An aspartate on a helix stood out in the site on this Pseudomonas antibiotic biosynthesis monooxygenase: in the starting antibody Fv, CDR-H2 gathered around it with charged, polar and nonpolar side chains. All structures and effects described here came from computer models, and none was checked in the laboratory.

Target sequence: MTSFEEFRATSHELLKELDAATIKMMMLVSAKEVSGPFWEDAAQRHHDAVDAWHSFLNIPTDFAANSPLP

Starting Fv: VH: EVQLVESGGGLVQPGGSLRLSCAASGFTFSSYSMNWVRQAPGKGLEWVSWIRSSGISIYYADSVKGRFTISRDNAKNSLSLQMNSLRDEDTAVYYCARGGGRPFFGVMDVWGQGTTVTVSS VL: DIQMTQSPSSVSASVGDRVTITCRASQGLYGFLAWYQQKPGKAPKFLIYAYGIRESGVPSRFSGSGSGTDFTLTISSLQPEDFATYYCLQIRSKPYTFGGGTKVEIK

A model of the two together, with the target as the first chain:
Amino acid sequence: MTSFEEFRATSHELLKELDAATIKMMMLVSAKEVSGPFWEDAAQRHHDAVDAWHSFLNIPTDFAANSPLP
Amino acid sequence: EVQLVESGGGLVQPGGSLRLSCAASGFTFSSYSMNWVRQAPGKGLEWVSWIRSSGISIYYADSVKGRFTISRDNAKNSLSLQMNSLRDEDTAVYYCARGGGRPFFGVMDVWGQGTTVTVSS
Amino acid sequence: DIQMTQSPSSVSASVGDRVTITCRASQGLYGFLAWYQQKPGKAPKFLIYAYGIRESGVPSRFSGSGSGTDFTLTISSLQPEDFATYYCLQIRSKPYTFGGGTKVEIK
Repeated sequence: MTSFEEFRATSHELLKELDAATIKMMMLVSAKEVSGPFWEDAAQRHHDAVDAWHSFLNIPTDFAANSPLP
Repeated sequence: EVQLVESGGGLVQPGGSLRLSCAASGFTFSSYSMNWVRQAPGKGLEWVSWIRSSGISIYYADSVKGRFTISRDNAKNSLSLQMNSLRDEDTAVYYCARGGGRPFFGVMDVWGQGTTVTVSS
Repeated sequence: DIQMTQSPSSVSASVGDRVTITCRASQGLYGFLAWYQQKPGKAPKFLIYAYGIRESGVPSRFSGSGSGTDFTLTISSLQPEDFATYYCLQIRSKPYTFGGGTKVEIK
């Protein structure tokens, strides 16, 4: 029923994960820990969050049937 | 062809140990998170553990924490589950599963055929 | 932890029937839900995720819908190969949790 509301909520959750992954990498950069297994793990988390967000944006959705057109 | 093949199941007494292996082929194993899922005879599916592609970040179901250890060897395309202090309720078919669904990487899109663990006196 | 309640636990149906399976989560899932099919002696097979996105090769008679905490898998016209057990899985947060399963049986 509220497919736009679900799209917005899902977007928020994916972007929250992307933000958290980015923050983790930034903390490691600040600590000069930009190699090794903890860095590789943080980098993979960030890659997955970006990929999830990008993949989500390309899903066809029916909520867009009521979207404004330019 | 993407494949996952589990091995190492068997019969073991309560309190015993067993190590399961999962051999991966047909995809870049080091790019995917991996899961173990089990199913007791006549019962539903139970998620057991997850490991990120790096091998560093790991999560367990509460029922197995402290007894099971998930690990991976990306050079050998293998996933492992070390099971210690086994109990009767650990009797199940154990599946390895690839976490590769998009956009939600928690989706387990490829499954092995399973290996059977029987914990019995 | 997110609990999943799946209903019914079983359903008897005939070929051609419409079958509806529901899952309810203890917290909002925001599309972080997947559906699986399992036939006896076989590994589960991924069917549908999120807002009804079917995996390649899954027939269009399978559809998923839902929002928030309530999700539905529908088989619009049951076929002989659809007699199986169906599971939902929440993938919003670890520990990941399956519903209890719904066995679809021939009437």

Numbering is sequential along each chain. The aspartate was target D41. CDR-H3 lay further along, around target D48 to I59, while the light chain reached target E6 to L14 and I59. Each candidate was compared with its parent, the best design up to that point.

## Heavy-chain P103→L

In CDR-H3, P103 rested against target A52, S55, F56 and I59. The swap to leucine was predicted to be deleterious. The candidate could not be placed reliably on the target, perhaps because the loop depended on proline's rigid, compact ring for its shape.

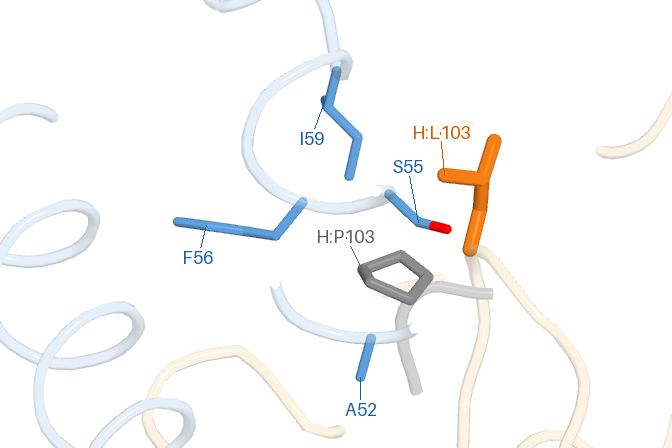
Heavy-chain P103→L overlaid on the parent's pose, with the old side chain gray, the new one orange and target A52, S55, F56 and I59 blue. Only one of the repeated predictions is pictured each time, with dashes for its possible hydrogen bonds; the discussion ignores those that don't recur across predictions.

## Light-chain Y51→E

Glutamate replaced a CDR-L2 tyrosine that hydrogen-bonded to target T10. The prediction was strongly deleterious, and no dependable binding mode emerged. Losing the ring and bringing a negative charge near target E6 may both have contributed.

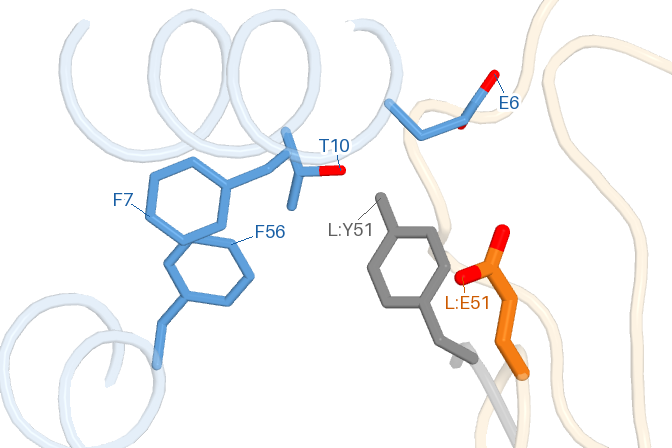
Light-chain Y51→E superimposed on the parent's pose, beside target E6, F7, T10 and F56.

## Heavy-chain F105→Y

This swap added a hydroxyl to the CDR-H3 ring lying against target D48, D51 and A52. It was predicted to be neutral, so the parent kept phenylalanine. Tyrosine still touched target D48 and D51 and hydrogen-bonded to the latter, but no longer packed against A52. The gain and loss may have cancelled.

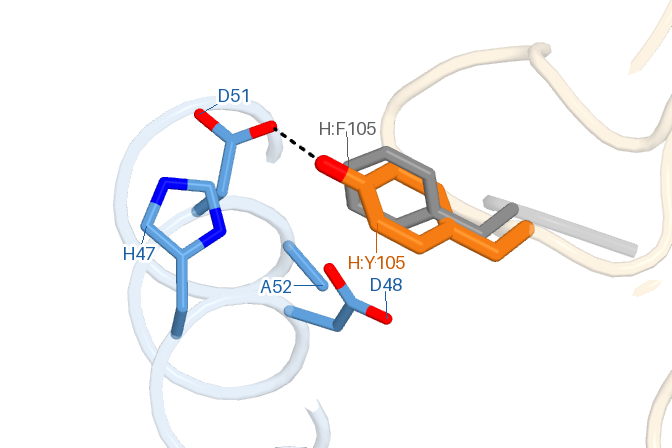
Heavy-chain F105→Y with target H47, D48, D51 and A52.

## Heavy-chain I56→G

I56 in CDR-H2 covered target P37, F38 and D41. Removing its side chain was predicted to be highly deleterious and left the arrangement of the complex uncertain. Target P37 and F38 offered a nonpolar surface that glycine presumably could not cover.

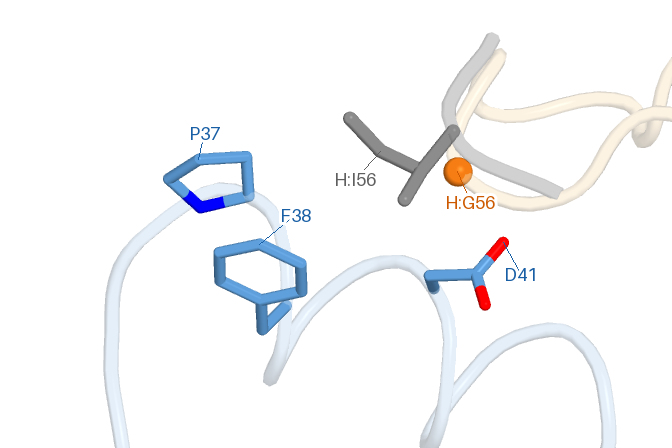
Heavy-chain I56→G placed on the parent's pose, next to target P37, F38 and D41.

## Light-chain R92→N

R92 in CDR-L3 formed a salt bridge with target E13, while also sitting near the positive charge of target K16. Asparagine here was predicted to be strongly deleterious. No trustworthy pose resulted, which suggested that arginine's reach and its pairing with target E13 outweighed any repulsion from the lysine.

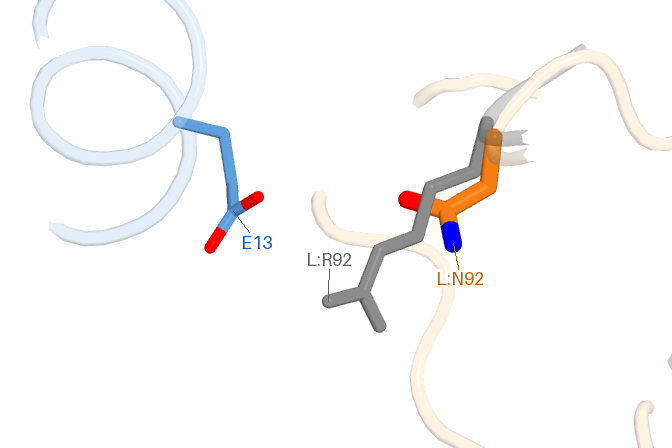
Light-chain R92→N overlaid on the parent's pose, with target E13.

## Heavy-chain S57→T

Threonine took the place of a CDR-H2 serine that hydrogen-bonded to target D41. The swap was predicted to be beneficial, and this candidate became the parent. T57 retained the side-chain bond to target D41 and added a backbone hydrogen bond to it. Threonine keeps the hydroxyl but restricts the backbone more, which may have steadied the loop against the aspartate.

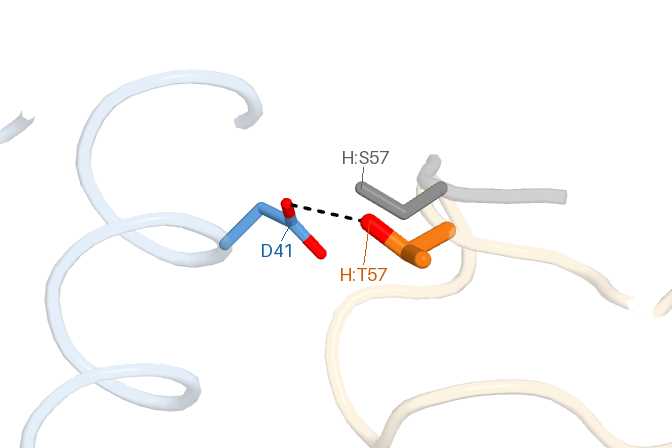
Heavy-chain S57→T beside target D41.

## Light-chain G31→D

G31 in CDR-L1 only grazed target I59. Introducing aspartate gave a strongly deleterious prediction, with no well-defined complex. The glycine's slight contact did not explain so large an effect. There may have been no room for a side chain, or target E6 may have repelled the new charge.

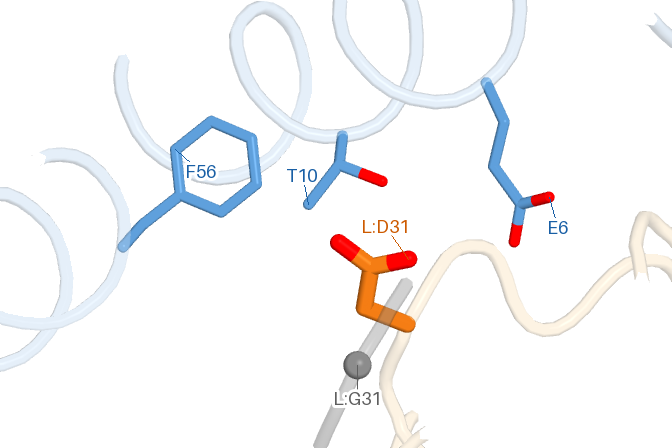
Light-chain G31→D with target E6, T10 and F56.

## Heavy-chain R52→Q

In the parent, R52 of CDR-H2 formed salt bridges with target D41 and D48 and lay along Q44 and R45. Glutamine was predicted to be severely deleterious. The Fv had no reliable placement, plausibly because a shorter, uncharged side chain could not link the aspartates.

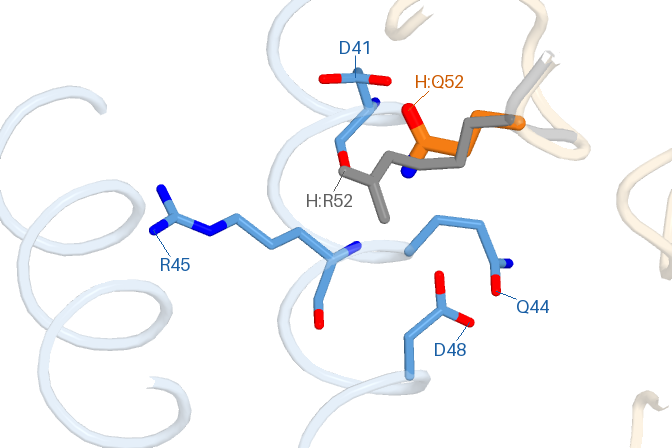
Heavy-chain R52→Q set onto the parent's pose, among target D41, Q44, R45 and D48.

## Heavy-chain R52→K

Lysine replaced the same arginine, preserving the positive charge that paired with target D41 and D48. This too was predicted to be severely deleterious, and the pose was again unresolved. Charge alone seemed insufficient. Arginine's broad, flat guanidinium group can donate hydrogen bonds in several directions, a geometry that neither lysine nor glutamine reproduces.

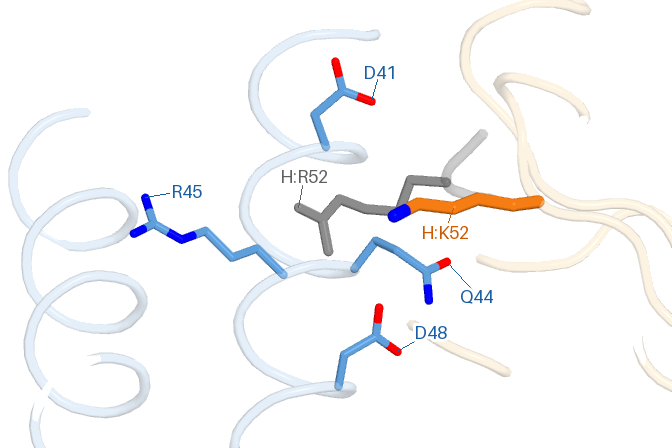
Heavy-chain R52→K with target D41, Q44, R45 and D48.

## Heavy-chain I56→L

The isoleucine over target P37, F38 and D41 was exchanged for its isomer, leucine. The predicted effect was highly deleterious, and no convincing complex was obtained. Together with the glycine result, this suggested that the patch required isoleucine's particular branching as well as its nonpolar bulk.

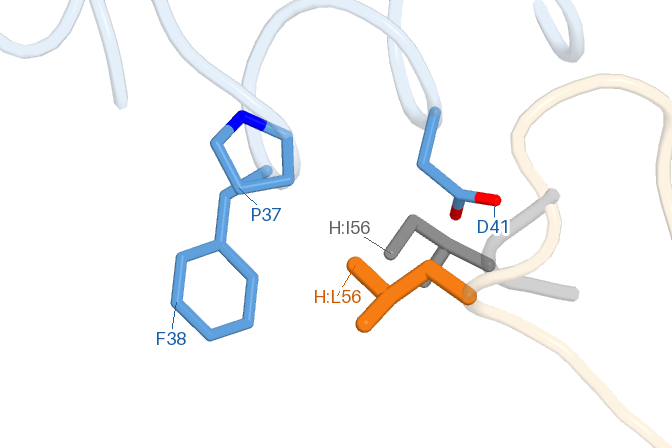
Heavy-chain I56→L beside target P37, F38 and D41.

## Light-chain I53→Y

I53 in CDR-L2 leaned on target I59. A tyrosine in its place was predicted to be strongly deleterious. The binding mode became too uncertain to assign contacts, though the long, rigid ring may have been too large for the space.

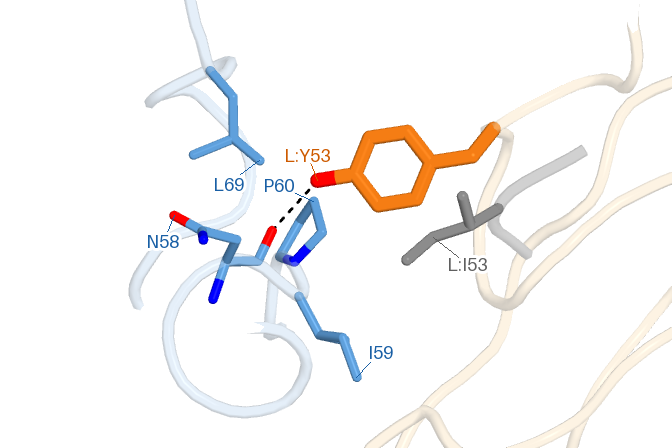
Light-chain I53→Y with target N58, I59, P60 and L69.

## Light-chain Y51→H

In this parent, Y51 packed against target I59. Swapping it for histidine was predicted to be deleterious. H51 maintained that packing and hydrogen-bonded to the backbone of target P60, so the contacts did not account for the decline. As with glutamate, the loss of tyrosine's larger aromatic surface was a possible cause.

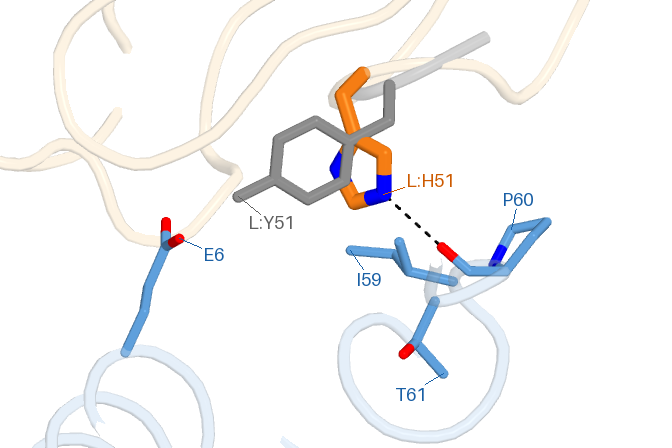
Light-chain Y51→H near target E6, I59, P60 and T61.

## Heavy-chain F105→S

F105 lay across target D48, D51 and A52, and its backbone hydrogen-bonded to target S55. With serine, the prediction was deleterious. Only a faint contact with target D48 remained. Since tyrosine had been tolerated, the position appeared to need an aromatic ring to cover this stretch of helix.

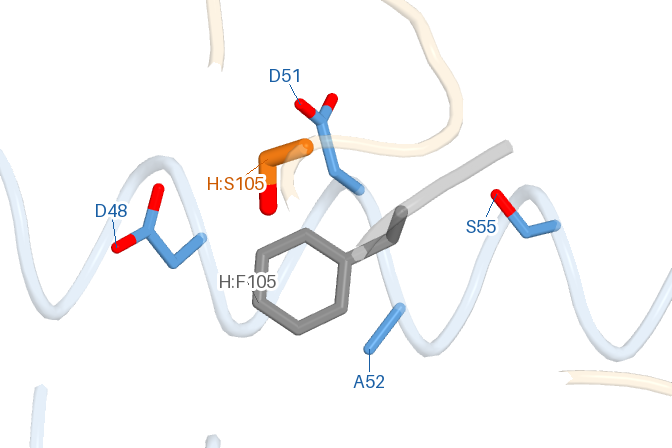
Heavy-chain F105→S with target D48, D51, A52 and S55.

## Heavy-chain S53→G

S53 in CDR-H2 sat against target Q44. Trimming it to glycine was predicted to be beneficial, and the swap was carried forward alongside heavy-chain T57. G53 made a backbone hydrogen bond to target Q44, as now did heavy-chain S30 and S54, and S54 also gained packing against target E40. Removing the side chain probably let the loop settle closer to the helix.

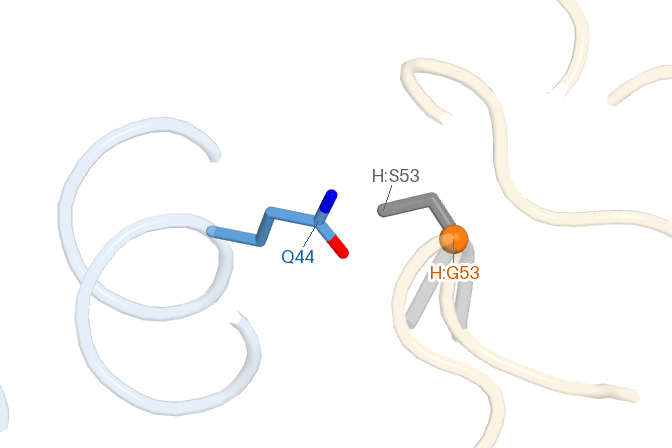
Heavy-chain S53→G beside target Q44.

## Heavy-chain R52→K alongside G53

With glycine next to it, R52 still bridged target D41 and D48 and touched Q44 and R45. Lysine was once more predicted to be severely deleterious, yielding no dependable pose. Any flexibility added by the neighboring glycine apparently could not make up for the missing guanidinium group.

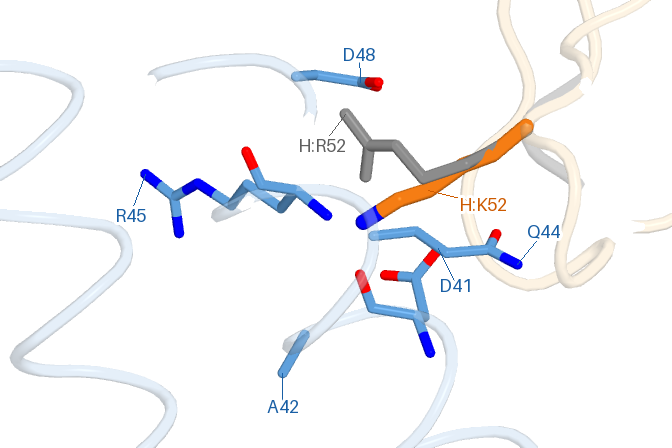
Heavy-chain R52→K overlaid on the parent's pose, with target D41, A42, Q44, R45 and D48.

## Heavy-chain S54→N

S54 in CDR-H2 nestled against target E40 and D41, hydrogen-bonding to D41 and, through its backbone, to Q44. The asparagine swap was predicted to be strongly deleterious. Of those contacts, only the backbone bond survived. Further away, heavy-chain R102 lost its packing against target H54, as did light-chain Y51 against target I59. The larger amide may have fitted poorly and shifted the whole Fv.

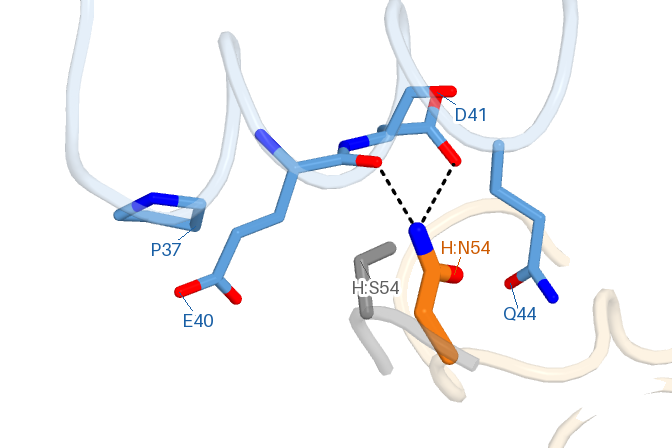
Heavy-chain S54→N with target P37, E40, D41 and Q44.

## Light-chain L29→Y

L29 in CDR-L1 had no consistent contact with the target. Tyrosine was predicted to be beneficial and was retained. Y29 itself only brushed target E6 and T10, but light-chain Y30 gained packing against target E6 and F7 and recovered a backbone hydrogen bond to T10. Light-chain Y51 gave up a hydrogen bond to target E6. The benefit was probably indirect, arising from a repositioned CDR-L1.

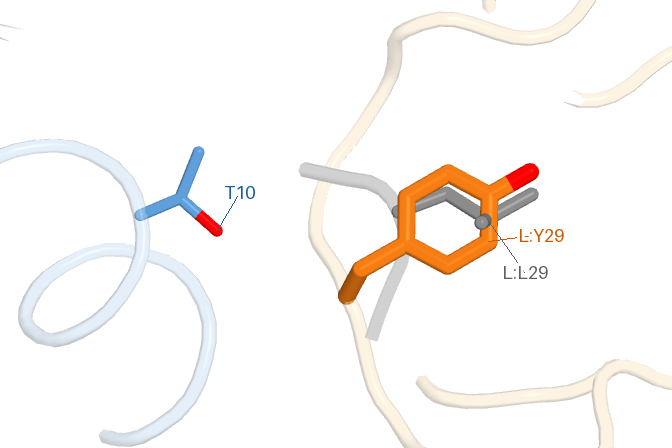
Light-chain L29→Y near target T10, with the parent laid onto the candidate's pose.

## The resulting design

The best design overall combined heavy-chain S53→G and S57→T with light-chain L29→Y. It was predicted to be far better than the starting Fv, and its interface was modelled with confidence.

Final Fv: VH: EVQLVESGGGLVQPGGSLRLSCAASGFTFSSYSMNWVRQAPGKGLEWVSWIRGSGITIYYADSVKGRFTISRDNAKNSLSLQMNSLRDEDTAVYYCARGGGRPFFGVMDVWGQGTTVTVSS VL: DIQMTQSPSSVSASVGDRVTITCRASQGYYGFLAWYQQKPGKAPKFLIYAYGIRESGVPSRFSGSGSGTDFTLTISSLQPEDFATYYCLQIRSKPYTFGGGTKVEIK

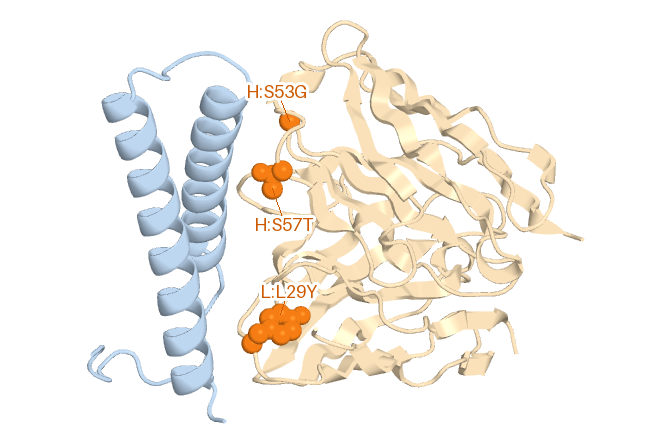
The whole final complex, with the target pale blue, the Fv pale orange and the side chains that differ from the start as orange spheres.

## What the predictions favored

Around target D41, the predictions favored a closely fitted CDR-H2. Heavy-chain R52 linked target D41 and D48, heavy-chain S54 and T57 offered small hydroxyl groups to target D41, and heavy-chain I56 covered target P37 and F38. Glycine at heavy-chain 53 accompanied backbone bonding to target Q44. In CDR-H3, the preference was for proline at heavy-chain 103 and either phenylalanine or tyrosine at 105, against target D48 and D51.

On the light chain, the models preferred arginine at 92 opposite target E13, tyrosine at 51 and isoleucine at 53 by target I59 and P60, glycine at 31 and tyrosine at 29. Light-chain Y30 and F32 also supplied aromatic packing, and heavy-chain R102 paired with target D51, although these positions were never varied.

The predictions argued against acidic residues at light-chain 31 and 51, larger side chains at heavy-chain 54 and light-chain 53, and stripping away the arginines or nonpolar side chains that met the helices. Even the seemingly conservative heavy-chain R52→K and I56→L were strongly disfavored, suggesting that this site selected for side-chain shape as well as charge and hydrophobicity.